The target is D-alanine--poly(phosphoribitol) ligase subunit 2, a small bacterial carrier protein that helps attach D-alanine to teichoic acids. Its site is a mostly helical patch, with some adjoining loop, that mixes nonpolar and charged side chains.

Target sequence: METLLKILAELRPDVDFEENKELVDSGELDSFDIVSLVGELCEAYEIQIGAEDIIPENFNSVEAIMALVKRLQED

Starting binder, a helical minibinder of 73 residues: MEDEEERAEEFLAALRSAAEEAKRDGGDRETAEDAFRQALAQAGIDPEEFREILREYGDEIFEIFAEIRRELR

A model of the two together, with the target as the first chain:
Amino acid sequence: METLLKILAELRPDVDFEENKELVDSGELDSFDIVSLVGELCEAYEIQIGAEDIIPENFNSVEAIMALVKRLQED
Amino acid sequence: MEDEEERAEEFLAALRSAAEEAKRDGGDRETAEDAFRQALAQAGIDPEEFREILREYGDEIFEIFAEIRRELR
Repeated sequence: METLLKILAELRPDVDFEENKELVDSGELDSFDIVSLVGELCEAYEIQIGAEDIIPENFNSVEAIMALVKRLQED
Repeated sequence: MEDEEERAEEFLAALRSAAEEAKRDGGDRETAEDAFRQALAQAGIDPEEFREILREYGDEIFEIFAEIRRELR
């Protein structure tokens, strides 16, 4: 969790990730942010995020992003 | 679907051009964001269509983005 919050803060220090539950749907995170975030997550957690995992449901909140990471780590 | 491949190629070409500019001139995050959004708009790709293109061309998109991010540092 702390690693994820650090990555997010470095990516978008102007966004309140913990309060926003519609990061993708509200337009707060755009496609550039998501692709950048995926790259950082893959490096930090040593996981592979496939294109099928890159959907708004997985990226609309910090909780959703962490759940995706944990799921991919258990594989 | 019928012109999806052409629009995907146009988007990828625009991203590669942005990566080459970052290598030459360097850039900041704001410039890279604008180039990415401009590439999407030029190709006529909305968020739902981008997800489908990401499904088929995701590895290439991520590779180009890794190059851009390295040059921004």

The site takes in the target's Leu11, Arg12 and Val24, much of the stretch from Asp30 to Gly39, and several residues from Ala51 to Phe59. All structures and binding outcomes here are computational estimates, with no measurement behind them. Each design adds binder mutations to the baseline, meaning the best design so far. At first that is the starting binder, which has no reliable placement on the target.

The first design changes Arg29 to Pro, Arg37 to Lys and Leu40 to Tyr, all in helix 2, and is predicted to impair binding. Neither it nor the baseline docks convincingly, so no contact can explain the difference, and the starting binder stays.

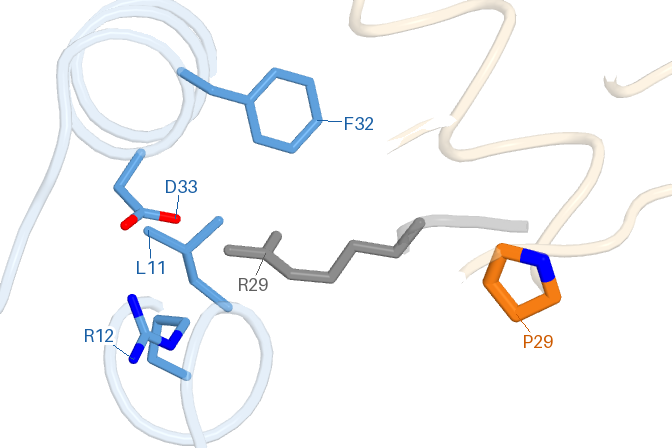
Arg29 to Pro near the target's Leu11, Arg12, Phe32 and Asp33, with the old side chain gray, the new one orange and target residues blue. The close-ups each come from a single predicted structure, whose polar contacts are dashed; only those that persist from model to model count as bonds in the text.

Next come Phe36 to Tyr, Arg55 to Met and Phe62 to Pro, one each in helices 2, 3 and 4. Predicted binding is impaired. Proline lacks a backbone NH and may disturb helix 4, but with the placement still uncertain, that is a guess.

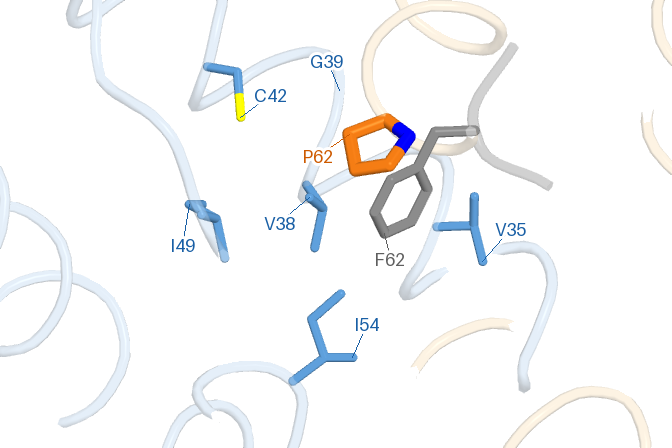
Phe62 to Pro, with the target's Val35, Val38, Gly39 and Ile54.

Arg51 to Lys in helix 3, paired with Arg69 to Gln in helix 4, is predicted to impair binding. One mutation keeps a positive charge and the other removes one, but no dependable interface emerges in which to judge them.

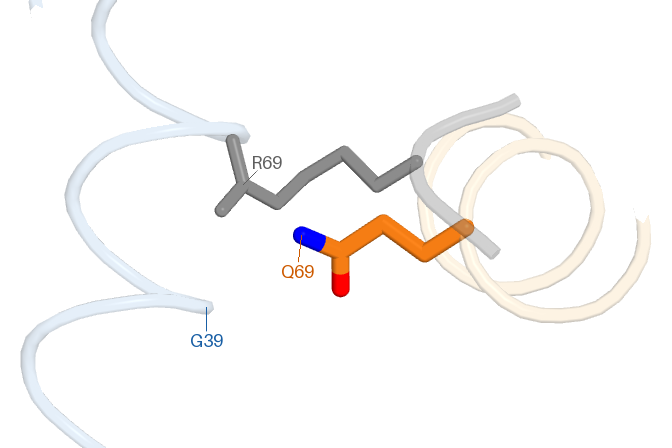
Arg69 to Gln beside the target's Gly39, with the old binder laid onto the new pose.

With Phe36 to Gln, Arg55 to Val and Phe65 to Ile, the prediction is for impaired binding. Two aromatic rings go, and two helical positions take β-branched residues, which helices tend to disfavor. The docking remains too uncertain to test either explanation.

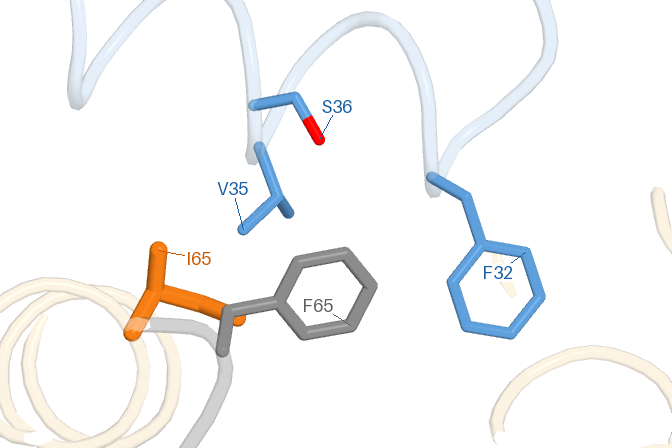
Phe65 to Ile, with the target's Phe32, Val35 and Ser36.

Glu33 to His, Phe50 to Ile and Arg55 to Tyr together are predicted to impair binding. Helix 2 loses a negative charge and helix 3 a positive one, yet the binder still finds no settled position. The baseline is unchanged.

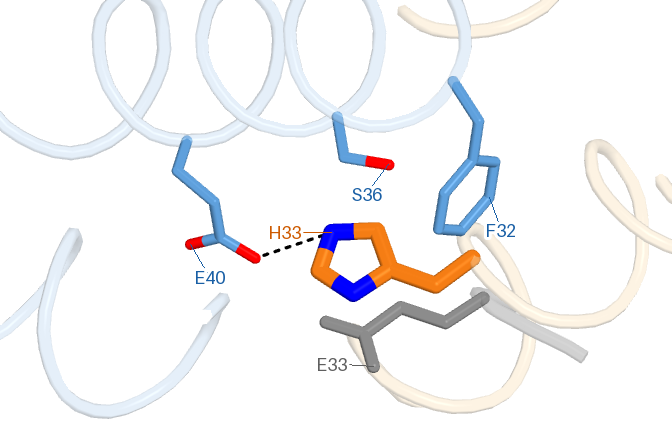
Glu33 to His near the target's Phe32, Ser36 and Glu40, with the old binder laid onto the new pose.

Changing Glu33 to Arg and Phe65 to Met is predicted to improve binding, and a credible complex appears. Arg33 forms a salt bridge with the target's Asp33, hydrogen-bonds to the backbone of its Leu11 and lies against its Phe32. From helix 4, Met65 touches the target's Phe32 and Val35. The charge reversal plausibly suits this acidic spot, while flexible methionine can mold to the nonpolar surface beside it. The two share the credit and enter the baseline.

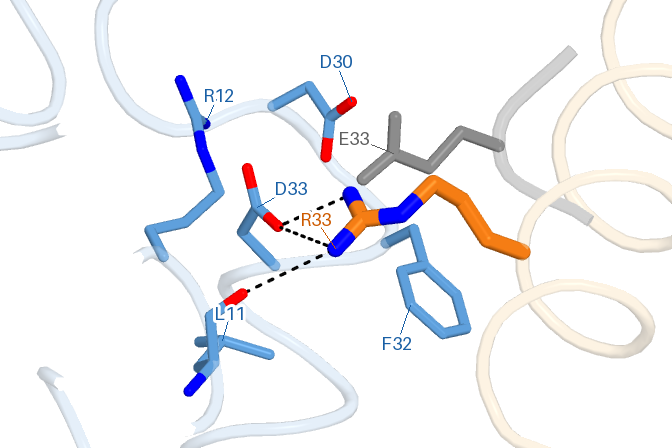
Glu33 to Arg, with the target's Leu11, Arg12, Asp30, Phe32 and Asp33.

Arg33 to Phe with Arg51 to Asp is predicted to impair binding, and the docking becomes unreliable again. Phenylalanine cannot reproduce Arg33's salt bridge or hydrogen bond, whereas Arg51 only grazed the target's Ile55 and Pro56. That points toward position 33, although a new negative charge at 51 could also hurt. Both are dropped.

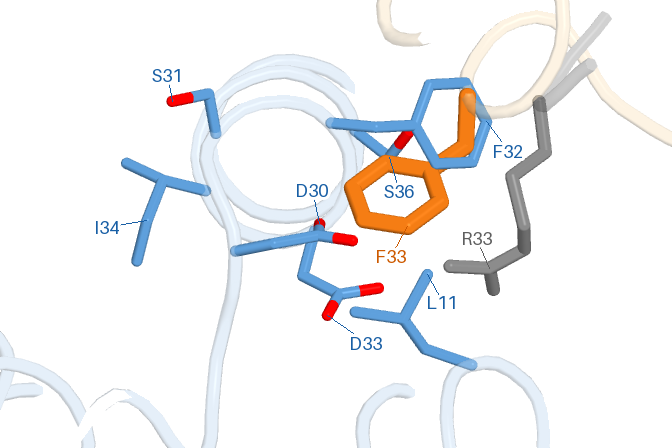
Arg33 to Phe near the target's Leu11, Asp30, Phe32 and Asp33, with the variant laid onto the earlier design's pose.

The next design combines Arg51 to Trp, Leu54 to Phe and Arg69 to Lys, and predicted binding improves. The old residues at 51 and 54 hardly reached the target. Now Trp51 spreads across the target's Val24, Ile34, Ile54, Ile55, Pro56 and Phe59, and Phe54 meets its Ile34, Val35, Val38 and Ile54. Burying this hydrophobic surface under broad rings is the likely gain. The binder's Arg55 also settles against the target's Ala51 and Ile54, hydrogen-bonding to the latter's backbone. Lys69 keeps arginine's salt bridge to the target's Glu40 but not its packing, and Met65 slips off Val35. All three mutations are kept.

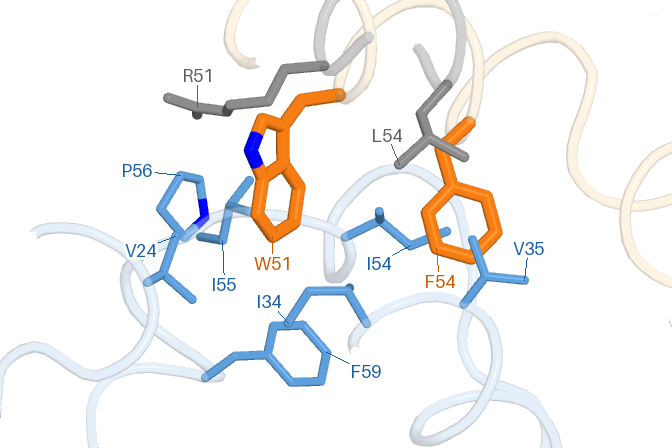
Arg51 to Trp and Leu54 to Phe, with the target's Val24, Ile34, Val35, Ile54, Ile55, Pro56 and Phe59.

Glu2 to Met, Arg37 to Met and Phe62 to Leu are predicted to improve binding. Position 2 is off the interface, and position 37 merely trades a glancing touch on the target's Asp30 for one on its Phe32. Phe62 covered the target's Val35, Val38 and Gly39, while Leu62 keeps only Val38, and Met65 regains Val35. Perhaps the smaller residue lets helix 4 sit more comfortably. This becomes the baseline.

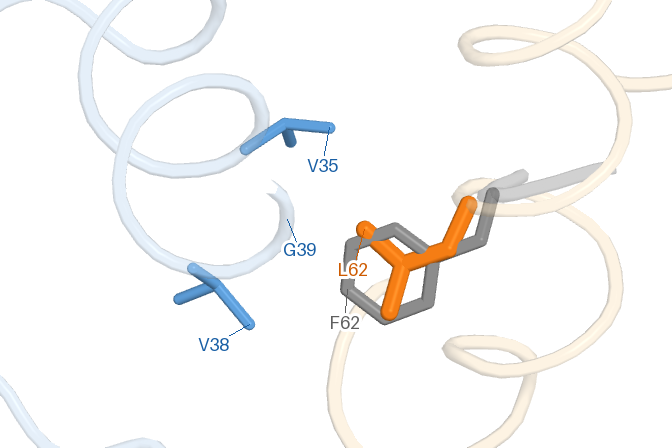
Phe62 to Leu, with the target's Val35, Val38 and Gly39.

For Ala18 to Leu, Arg29 to Glu, Ala35 to Gly and Gly58 to Pro, the prediction is improved binding. Binder positions 18 and 35 make no lasting contact, and Pro58 just brushes the target's Ile54. Glu29 rests on the target's Phe32 as arginine did, but brings a like charge near its Asp33. Meanwhile Met37 packs against the target's Asp30, and Lys69 swaps its salt bridge for a hydrogen bond to the target's Ser36. These mixed shifts do not clearly explain the gain, but all four mutations carry forward.

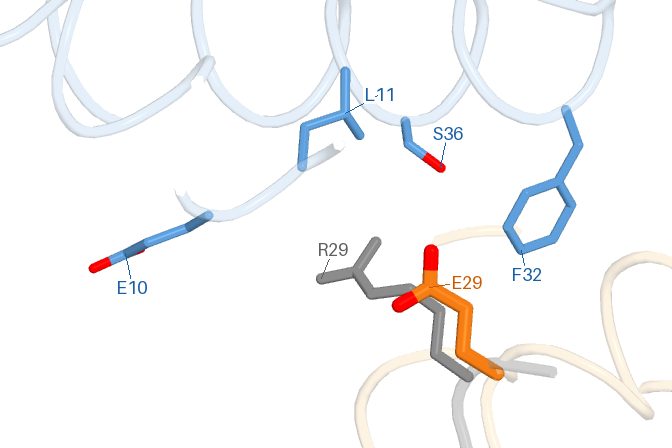
Arg29 to Glu, with the target's Glu10, Leu11, Phe32 and Ser36.

Lys23 to Arg in helix 1 and Arg73 to Gln at the C-terminus are predicted to improve binding. Neither position holds a steady contact before or after, so the interface offers no explanation. Both join the baseline.

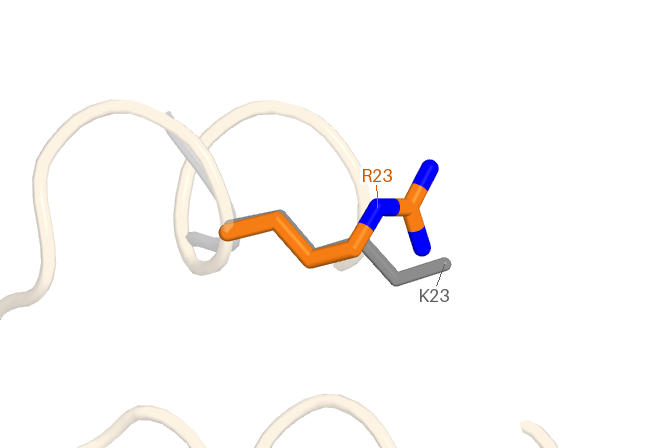
Lys23 to Arg, with no target residue close enough to be drawn.

Phe54 to Tyr with Lys69 to Leu is predicted to impair binding sharply. Tyr54 keeps the target's Val35 and Ile54 but loses Ile34 and Val38, possibly because its hydroxyl sits poorly among nonpolar side chains. Lys69 lay against the target's Phe32 and hydrogen-bonded to its Ser36, whereas Leu69 can only lean on that serine. Either loss could matter, and the baseline stands.

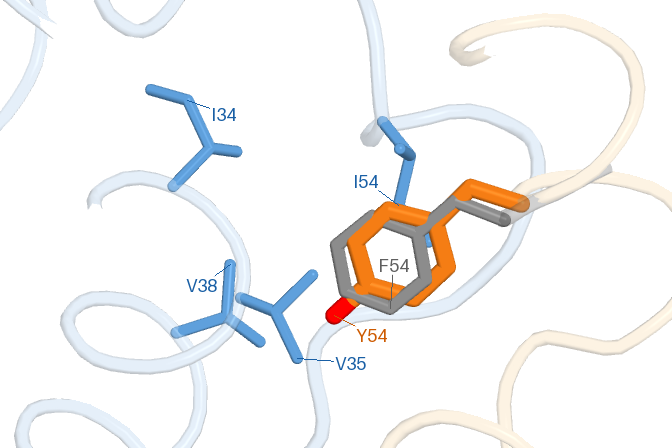
Phe54 to Tyr, with the target's Ile34, Val35, Val38 and Ile54.

A design carrying Phe54 to Leu, Leu62 to Trp and Met65 to Trp is predicted to impair binding severely. Leu54 retains only the target's Ile54. Trp62 adds contact with the target's Val35, and Trp65 adds packing and a hydrogen bond at its Ser36, while Lys69 loses its own bond there. Extra bulk on helix 4 apparently cannot make up for the missing ring on helix 3, and may itself crowd the interface.

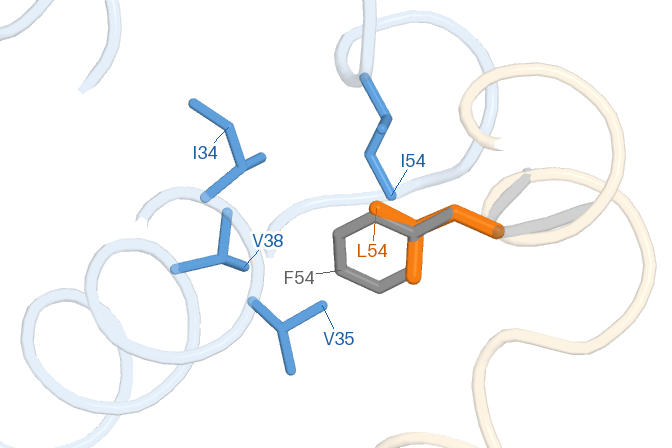
Phe54 to Leu, with the target's Ile34, Val35, Val38 and Ile54.

Leu62 to Ile, Met65 to Ser and Lys69 to Ser all alter helix 4, and predicted binding is impaired. Ile62 still meets the target's Val38. Ser65, however, only skims the target's Val35 and Ser36, giving up methionine's hold on Phe32, and Ser69 falls out of contact. The serines seem too short to span the gap, so the longer residues stay.

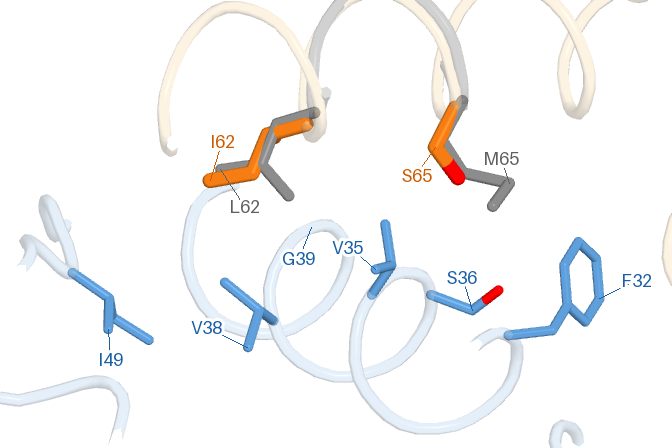
Leu62 to Ile and Met65 to Ser, with the target's Phe32, Val35, Ser36, Val38 and Gly39.

Arg33 to Tyr, Phe54 to Trp and Met65 to Ala are predicted to impair binding greatly. In the baseline, Arg33 now bridges to both Asp30 and Asp33 of the target, despite the like charge of the target's Arg12 nearby. Tyr33 still lies on Phe32 but offers the acids only a hydrogen bond to Asp30. Ala65 scarcely reaches Val35, and the binder's Glu29, Phe36 and Lys69 each lose a contact. Trp54 keeps all of phenylalanine's partners, so the other two mutations are the likelier causes.

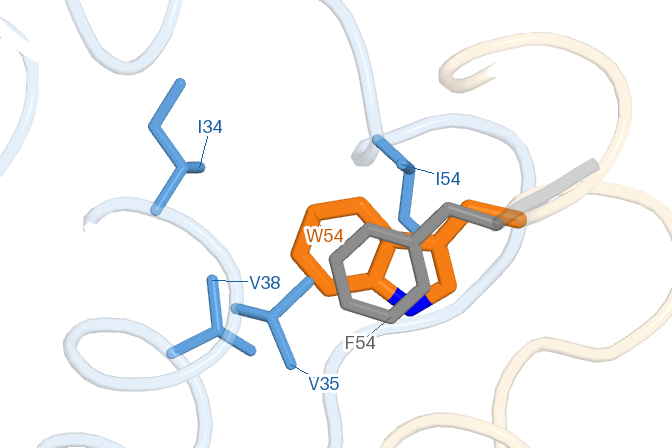
Phe54 to Trp, with the target's Ile34, Val35, Val38 and Ile54.

When Arg33 to Phe is paired with Arg55 to Val, a large impairment of binding is predicted. Both newcomers preserve the packing, Phe33 on the target's Phe32 and Val55 on its Ala51 and Ile54. What disappears is the salt bridges and the hydrogen bond to Ile54's backbone. This suggests that at least one arginine matters for its polar bonds, beyond the surface it covers. Both arginines remain.

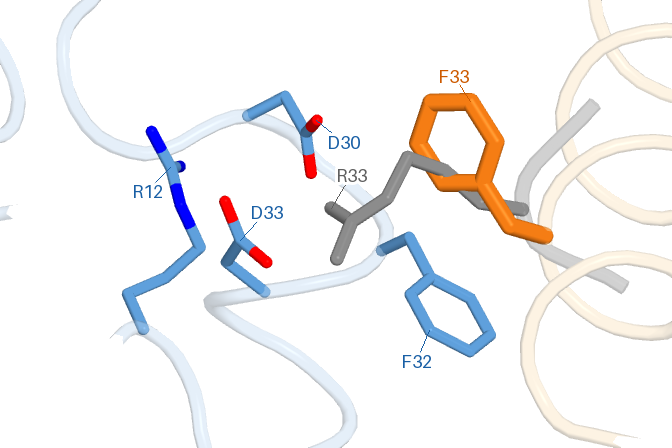
Arg33 to Phe, with the target's Arg12, Asp30, Phe32 and Asp33.

Phe54 to Leu, Arg55 to Leu and Pro58 to Ile are predicted to impair binding substantially. Leu54 makes no steady contact, and Leu55 keeps the target's Ile54 but loses Ala51 and the backbone hydrogen bond. Trp51 also lets go of the target's Phe59. New packing by Ile58 on the target's Ile54, and by Leu62 on its Val35, appears not to compensate for a looser helix 3.

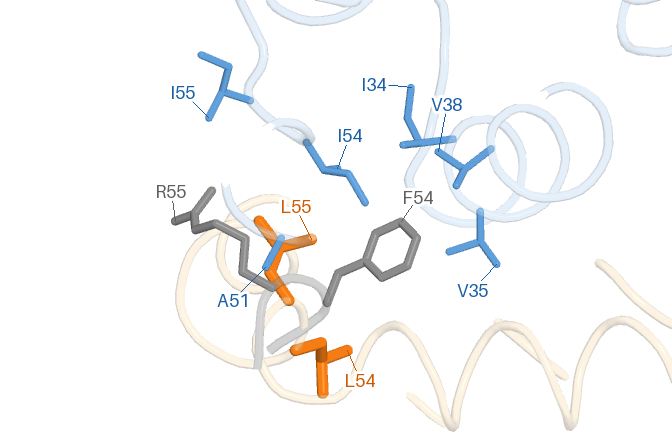
Arg55 to Leu and Phe54 to Leu, with the target's Ile34, Val35, Val38, Ala51, Ile54 and Ile55.

Phe50 to Leu with Met65 to Ile is predicted to impair binding. Leu50 keeps the target's Ser31 but loses Val35, while Ile65 keeps Val35 but loses Phe32. Met37 picks up Ser31, and Phe54 comes off the target's Ile34. Both replacements are hydrophobic, so reach and shape probably account for the difference. Neither is kept.

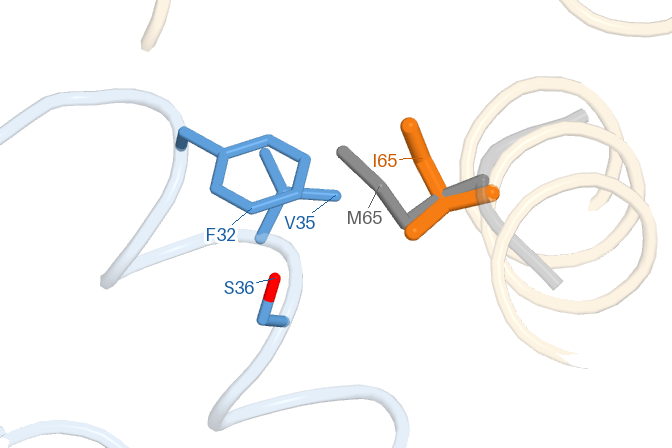
Met65 to Ile, with the target's Phe32, Val35 and Ser36.

With Arg33 to Ser, Phe36 to Tyr and Trp51 to Ile, predicted binding is heavily impaired. Ser33 touches the target's Phe32 but forms no salt bridges, and Tyr36 keeps Ser31 and Phe32 while losing Val35. In place of tryptophan's broad footprint, Ile51 only brushes the target's Ile34 and Ile54, and Phe54 loses Ile34 too. Arg55 gains a hydrogen bond to the backbone of the target's Ala51, seemingly small recompense for weakening both the charged and hydrophobic contacts.

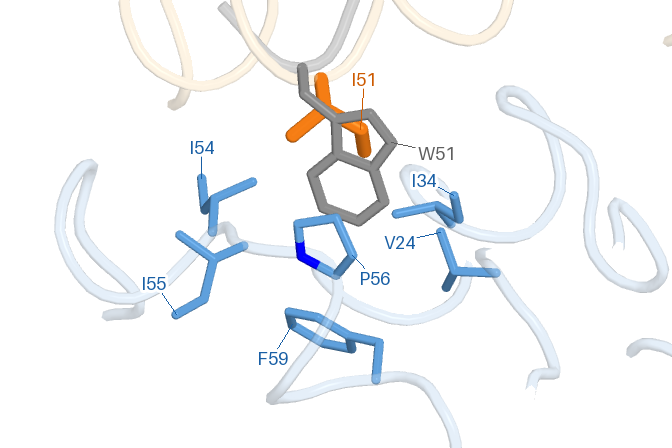
Trp51 to Ile, with the target's Val24, Ile34, Ile54, Ile55, Pro56 and Phe59.

The best design overall is therefore the baseline reached with Lys23 to Arg and Arg73 to Gln. Its modelled interface is confident, and its predicted binding is far better than the starting binder's.

Final sequence: MMDEEERAEEFLAALRSLAEEARRDGGDEETARDGFMQALAQAGIDPEEFWEIFREYPDEILEIMAEIKRELQ

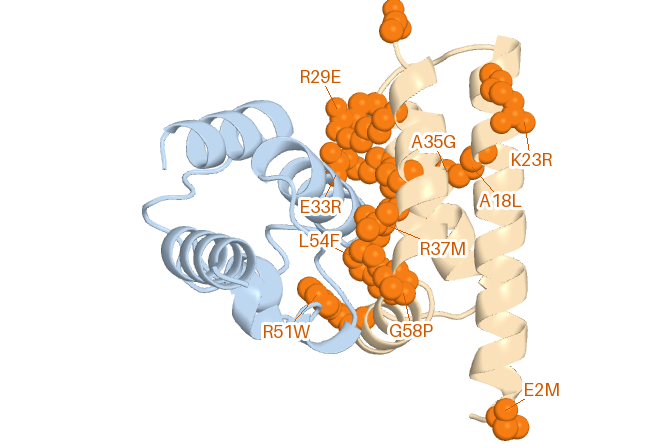
The final complex, with the target pale blue, the binder pale orange and side chains that differ from the start as orange spheres.

Since every design changes several residues, the lessons for single positions are inferences. The predictions favor aromatic coverage of the target's hydrophobic face from helix 3, with tryptophan at binder position 51 over the patch from Val24 to Phe59, and phenylalanine at 54 against Ile34, Val35, Val38 and Ile54. They favor arginine at 33 to pair with the target's Asp30 and Asp33, and at 55 to bond with the backbone of its Ile54. Around the target's Phe32 and Val35, they favor phenylalanines at 36 and 50 and a long, flexible methionine at 65. Leucine at 62 covers the target's Val38, and lysine at 69 reaches its Ser36.

The predictions argue against uncharged replacements at 33, nonpolar ones at 55, and smaller side chains at 51, 54, 65 or 69. Tyrosine at 36 or 54 and tryptophan at 62 and 65 also appear only in poorer designs. What they favor is a close fit to the target's nonpolar surface, with long, positively charged side chains reaching the polar groups at its edges.